Interviewer: The target is a thioredoxin-like fold domain-containing protein from a Candidatus Bathyarchaeota archaeon: MEEEAVLFVKSEKIEHVEWSMPHHDHWCSAGYRATKTDFVLGEEDRKAVEALEKSGLNYKVIDLTFASAATRLKAKLEGVNTTPTLTYKGRKIKGLQQILNMLTAVANIQQK

The starting nanobody, numbered sequentially along its chain, is: EVQLVESGGGLVQAGGSLRLSCVASGIIFFVGSMAWYRQPPGNERDWVATIRLGETTYADSVKGRFTVSRDNAKNTLYLQMNSLEPEDTATYYCWDKVYDIWGQGTLVTVSS

Backbone model:
Amino acid sequence: MEEEAVLFVKSEKIEHVEWSMPHHDHWCSAGYRATKTDFVLGEEDRKAVEALEKSGLNYKVIDLTFASAATRLKAKLEGVNTTPTLTYKGRKIKGLQQILNMLTAVANIQQK
Amino acid sequence: EVQLVESGGGLVQAGGSLRLSCVASGIIFFVGSMAWYRQPPGNERDWVATIRLGETTYADSVKGRFTVSRDNAKNTLYLQMNSLEPEDTATYYCWDKVYDIWGQGTLVTVSS
């Protein structure tokens, strides 16, 4: 029975405000302002994904930022209130260090 | 939304080279595993190459001729294709494992 590990992450919105002032000598000239929106996984979420990829487990990742409203609600109702959170074999492991500890234990067992 | 966009395809003579690009948008970093696939005309999509946490692997048919690399600063996955053969003619797709998304593809035609 291969059980799929599910890792919940939440990418963070980054808004960049770019000022572009026309090069005239007029302070009454409004600068060109543009907002660029990107998303980035925080360091702990990134490290959790990397560790899970290294583990060799069958897994999928749910980024709550891009998940459907139904998926976000289901995750919240199941107690996923922080990221990274890993669910595996009915266990819910919250936090990077706890996830790393669990993946190490799984690797040691599989190294028989 | 997270998207992958391939570019760099075109018509090239046998023995020539092309470099394909796959630019990610909507998120700054992809982690884990990304891959290139190709779909020759009238055939199914075939695996070409994978980059996984800095490690690269290749299908036997392209090993030694193709090189995959990633530029995280540009959020771009590359496929350098050398010594192209007519059998390399296909639509090339990039794929990201974490978000399970595909680009729309870029057509490569290798003439004899």

Where does it sit?

Designer: Its CDR1 lies along the target strand D38 to V40 and reaches the helix carrying R46, V49, E50, E53 and K54. CDR2 meets that helix too, while CDR3 touches E53, Y59, V61, D63 and F66. All structures and binding effects here are model predictions, not experimental findings.

Interviewer: Each step mutates the nanobody and is compared with the baseline, the best design so far. True or false: L53G in CDR2 strengthens predicted binding.

Designer: False; it gets far weaker. The nanobody's L53 packs against the target's E50, E53 and K54, whereas glycine keeps no steady contact. A new hydrogen bond from the binder's S33 to E53 apparently cannot replace that packing.

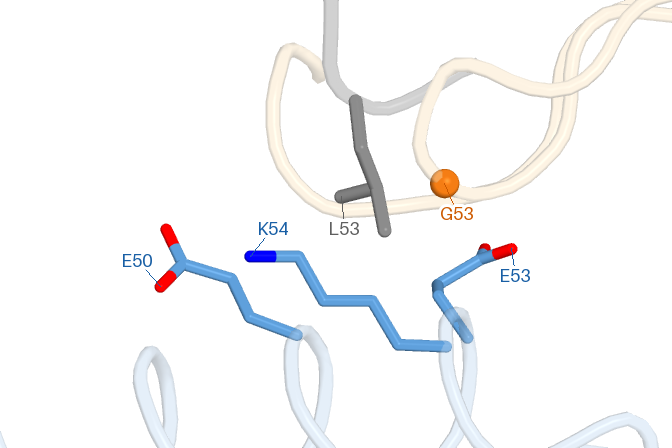
L53G near target E50, E53 and K54, with the old side chain gray, the new residue orange and target residues blue. In every panel, a dashed line is a polar contact in that particular model; some don't hold up in repeat predictions, and the text doesn't count them.

Interviewer: Is G32Y in CDR1 better, worse or the same?

Designer: Better, the model predicts, so it joins the baseline. Glycine only grazes the target's E53. Tyrosine rests on R46, V49 and E50 and hydrogen-bonds to the R46 backbone. Covering this helix face seems to outweigh the contacts lost by the binder's V31 and Y99.

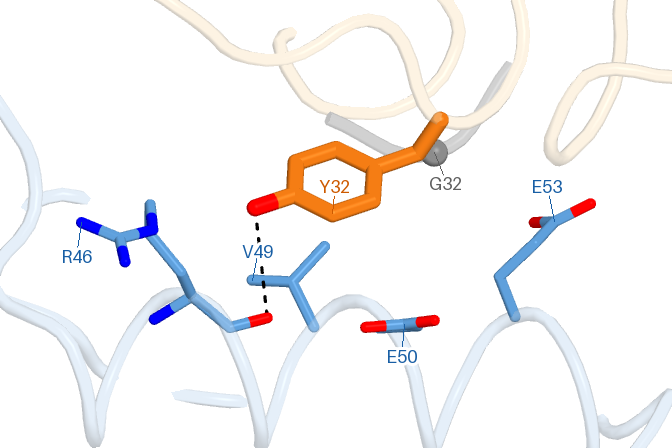
G32Y with target R46, V49, E50 and E53.

Interviewer: How does S33R, next door, compare in predicted affinity?

Designer: It outperforms the baseline and is carried forward with G32Y. Serine has little contact with the target's E53, but the long, positive arginine packs against it and forms a salt bridge. The binder's K97 gives up its own bridge to E53 and hydrogen-bonds to the target's Y59 backbone, so both basic side chains have a partner.

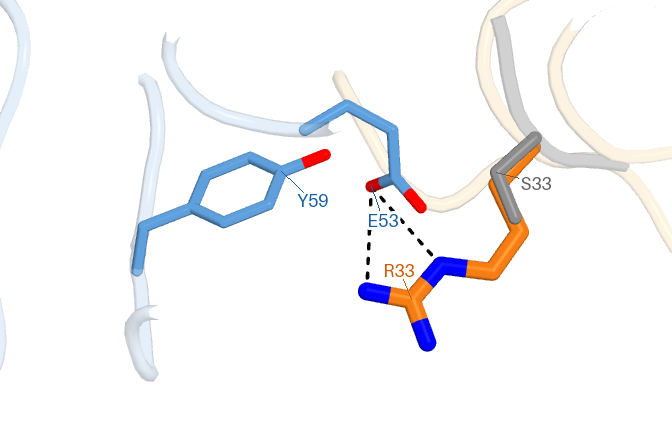
S33R with target E53 and Y59.

Interviewer: Is binding better after Y99W in CDR3, or not?

Designer: It's predicted to be far worse. Tyrosine packs on the target's D63 and hydrogen-bonds to it. Tryptophan, bulkier and lacking the hydroxyl, loses both contacts and leans on L41 instead, evidently a poor trade.

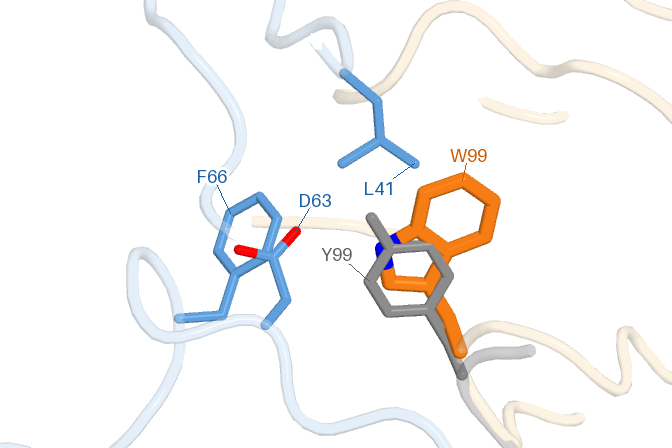
Y99W with target L41, D63 and F66.

Interviewer: True or false: R33P improves binding.

Designer: False; modelled binding drops sharply. Proline still touches the target's E53, but the salt bridge passes back to the binder's K97. The neighbouring Y32 also loses its hold on R46, V49 and E50 and meets L41 instead, suggesting that proline's rigid backbone distorts the loop.

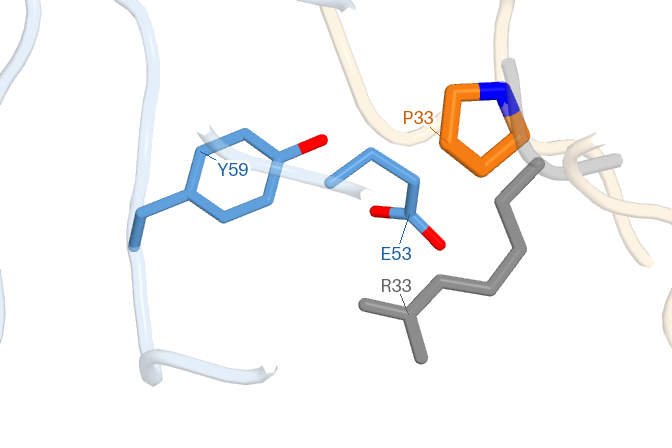
R33P with target E53 and Y59.

Interviewer: Does F30S in CDR1 come out better, worse or the same?

Designer: Worse, by prediction. In the baseline, the phenylalanine ring lies against the target's V40 and R46, and the small, polar serine only brushes R46. The binder's G26 regains a backbone hydrogen bond to F39, but the lost packing seems to matter more.

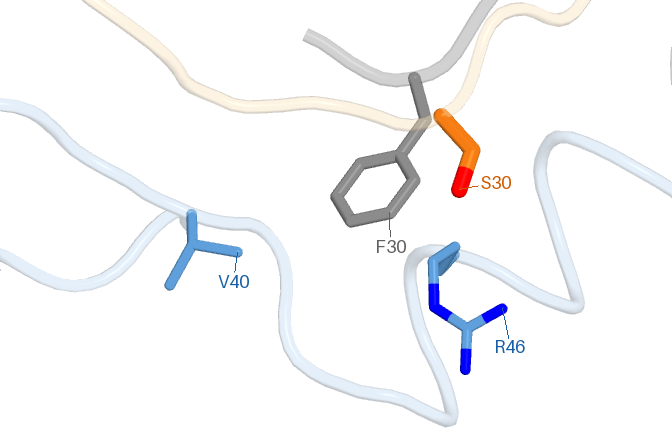
F30S with target V40 and R46.

Interviewer: How does I27M, also in CDR1, compare with the baseline?

Designer: The predicted affinities match closely, so isoleucine stays. It packs on the target's F39, and the longer methionine reaches V40 and F66 as well. Those extra contacts bring no clear gain.

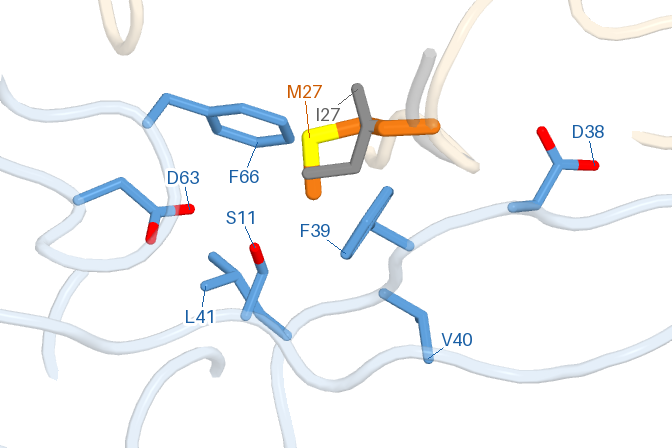
I27M with target F39, V40, F66 and nearby residues.

Interviewer: Is binding better after I27V, or not?

Designer: Not better; the prediction is about unchanged, and so is the baseline. Valine keeps the contact with the target's F39 and adds F66. All three hydrophobic side chains reach F39, which may be all this position needs.

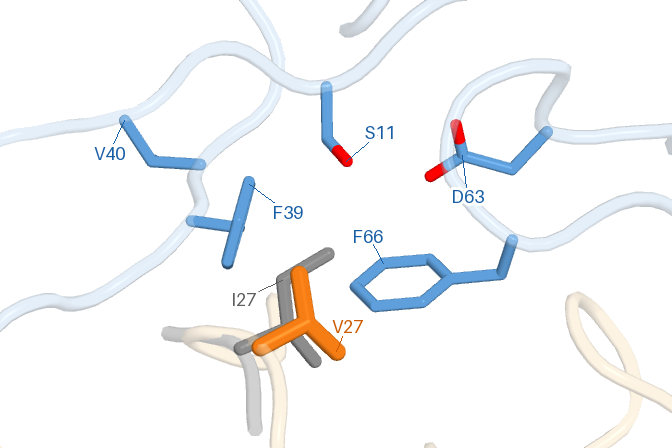
I27V with target F39, F66 and nearby residues.

Interviewer: True or false: K97I in CDR3 strengthens binding.

Designer: False; it is computed to be much weaker. Isoleucine still packs on the target's Y59 but cannot make lysine's hydrogen bond to that backbone. Contacts shift elsewhere too, with the binder's I27 leaving F39, F30 leaving V40 and V98 leaving V61. Lysine may help seat the whole interface.

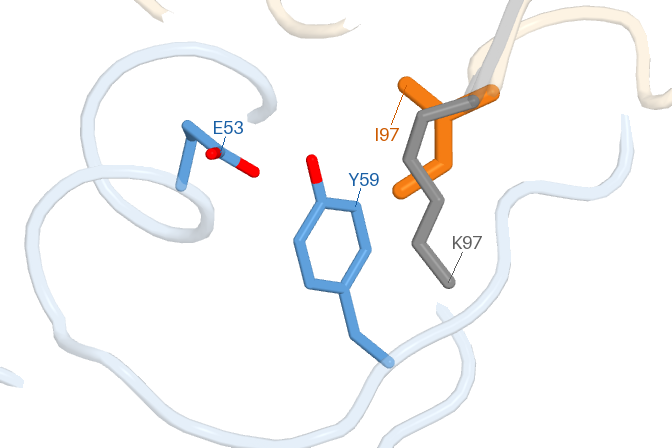
K97I with target E53 and Y59.

Interviewer: Is R52H in CDR2 better, worse or the same?

Designer: Far worse in the model. Arginine holds the target's E53 through packing, a salt bridge and a hydrogen bond to its backbone. Histidine still packs and hydrogen-bonds there, but it is shorter and mostly neutral, and the salt bridge disappears. Charge and reach probably both count.

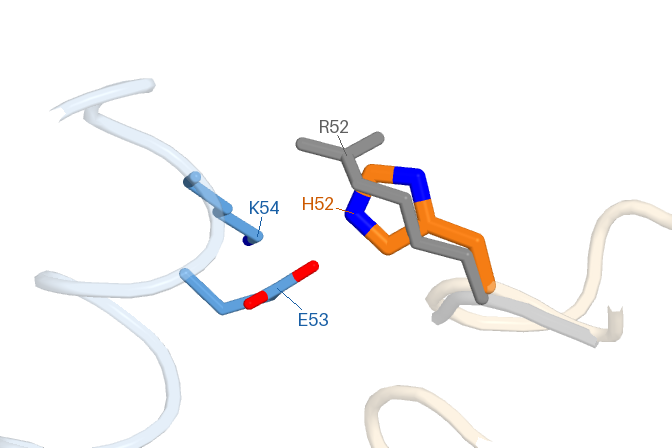
R52H with target E53 and K54.

Interviewer: How does Y32V compare in expected affinity?

Designer: It is about level with the baseline, which keeps tyrosine. Valine loses the hydrogen bond to the target's R46 but packs on V49 and E53, while the binder's F30 shifts from V40 to take over E50. That hydrogen bond therefore looks dispensable. What tyrosine and valine share, and glycine lacks, is packing on V49.

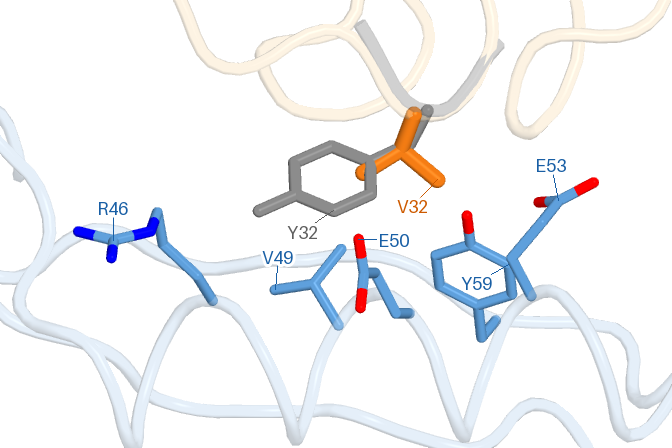
Y32V with target R46, V49, E50 and E53.

Interviewer: Is binding better after Y99R, or not?

Designer: No, it's predicted to be far worse. Tyrosine has its contacts with the target's D63, and arginine could in principle pair with that acid. Yet the model cannot place this variant reliably, so there are no new contacts to interpret.

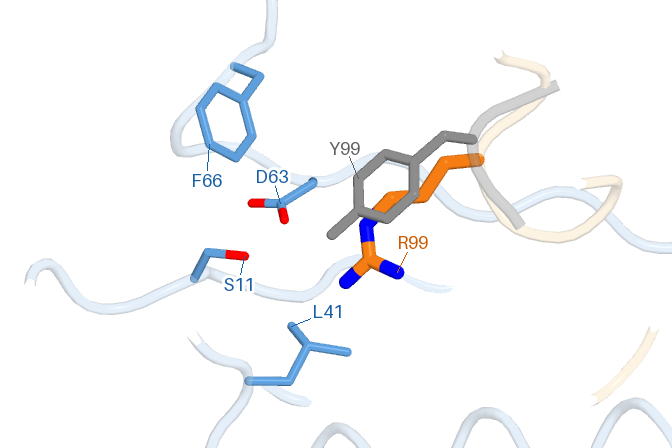
Y99R with target D63 and nearby S11, L41 and F66.

Interviewer: True or false: Y99K strengthens binding.

Designer: False; predicted binding is again far weaker, and the binding geometry is uncertain. Positive charge seems no substitute for tyrosine at the target's D63. Taken with tryptophan, this suggests that the ring and hydroxyl together provide the fit.

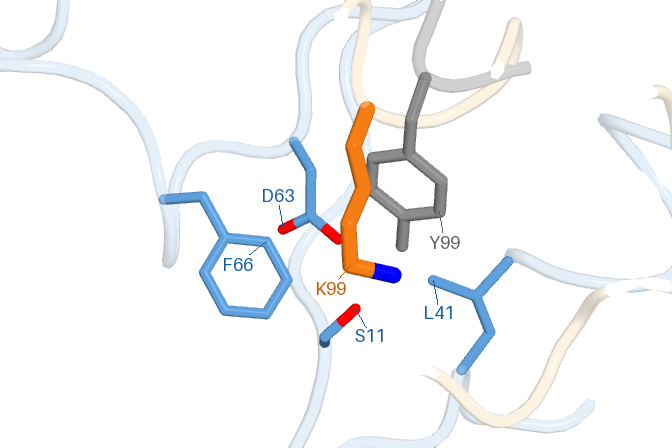
Y99K with target D63 and nearby S11, L41 and F66.

Interviewer: Is R52Y better, worse or the same?

Designer: Much worse, the model says. Tyrosine can donate a hydrogen bond, but it cannot form arginine's salt bridge with the target's E53. No dependable arrangement of the complex emerges, so that explanation is an inference from chemistry.

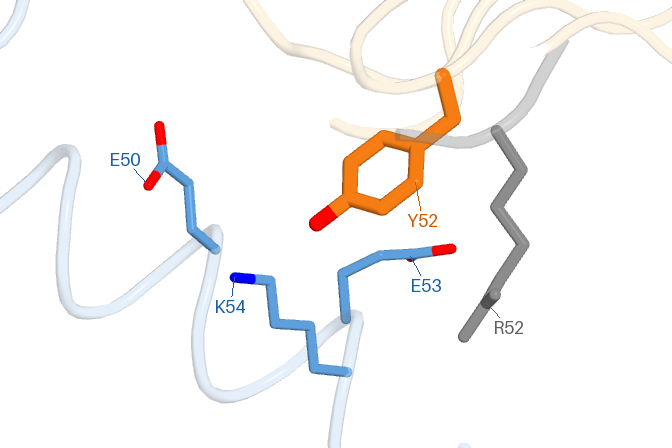
R52Y with target E50, E53 and K54.

Interviewer: How does R33A compare with the baseline?

Designer: It falls short in predicted affinity. Alanine touches the target's E53 without a salt bridge, and the binder's K97 returns to E53, giving up its hydrogen bond to Y59. The loss is smaller than with proline, plausibly because Y32 keeps its contacts.

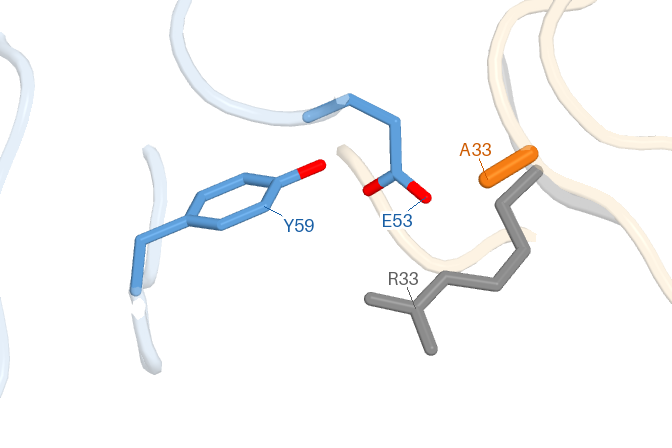
R33A with target E53 and Y59.

Interviewer: Is binding better after R52W, or not?

Designer: No, the prediction is far worse, with no trustworthy placement on the target. Like histidine and tyrosine, tryptophan offers a ring where arginine offers a flexible chain and a positive charge, which the target's E53 appears to need.

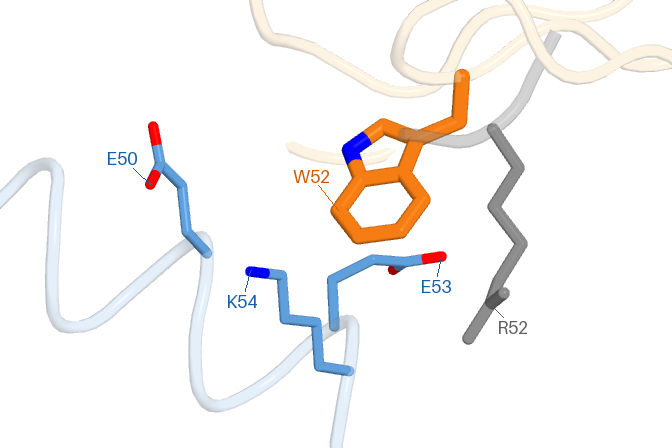
R52W with target E50, E53 and K54.

Interviewer: Which design is best overall?

Designer: The one carrying G32Y and S33R. It is predicted to bind far better than the start, and its interface is modelled with confidence. Its sequence is: EVQLVESGGGLVQAGGSLRLSCVASGIIFFVYRMAWYRQPPGNERDWVATIRLGETTYADSVKGRFTVSRDNAKNTLYLQMNSLEPEDTATYYCWDKVYDIWGQGTLVTVSS

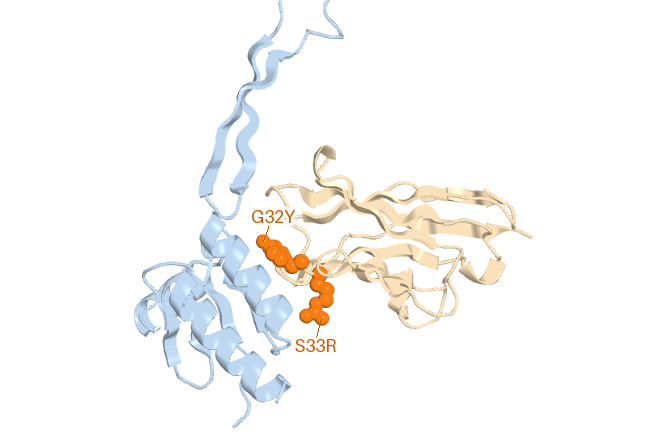
The whole final complex, with the target pale blue, the binder pale orange and the side chains at 32 and 33 as orange spheres.

Interviewer: What does this target want from a binder?

Designer: The predictions favor two arginines, the binder's R33 and R52, salt-bridged to the target's E53, with the binder's L53 packing alongside. In CDR3 they favor K97 for its hydrogen bond to the Y59 backbone, and Y99 against D63. CDR1 does best with hydrophobic cover: F30 over the target's V40 and R46, and tyrosine or valine at 32 over V49. Position 27 accepts isoleucine, methionine or valine against F39. The backbone pairing of the binder's I28 with F39 persists, though no mutation tests that position.

They disfavor shrinking the binder's F30 or L53, putting proline or alanine at 33, rings at 52 or isoleucine at 97, and swapping Y99 for a larger ring or a positive charge.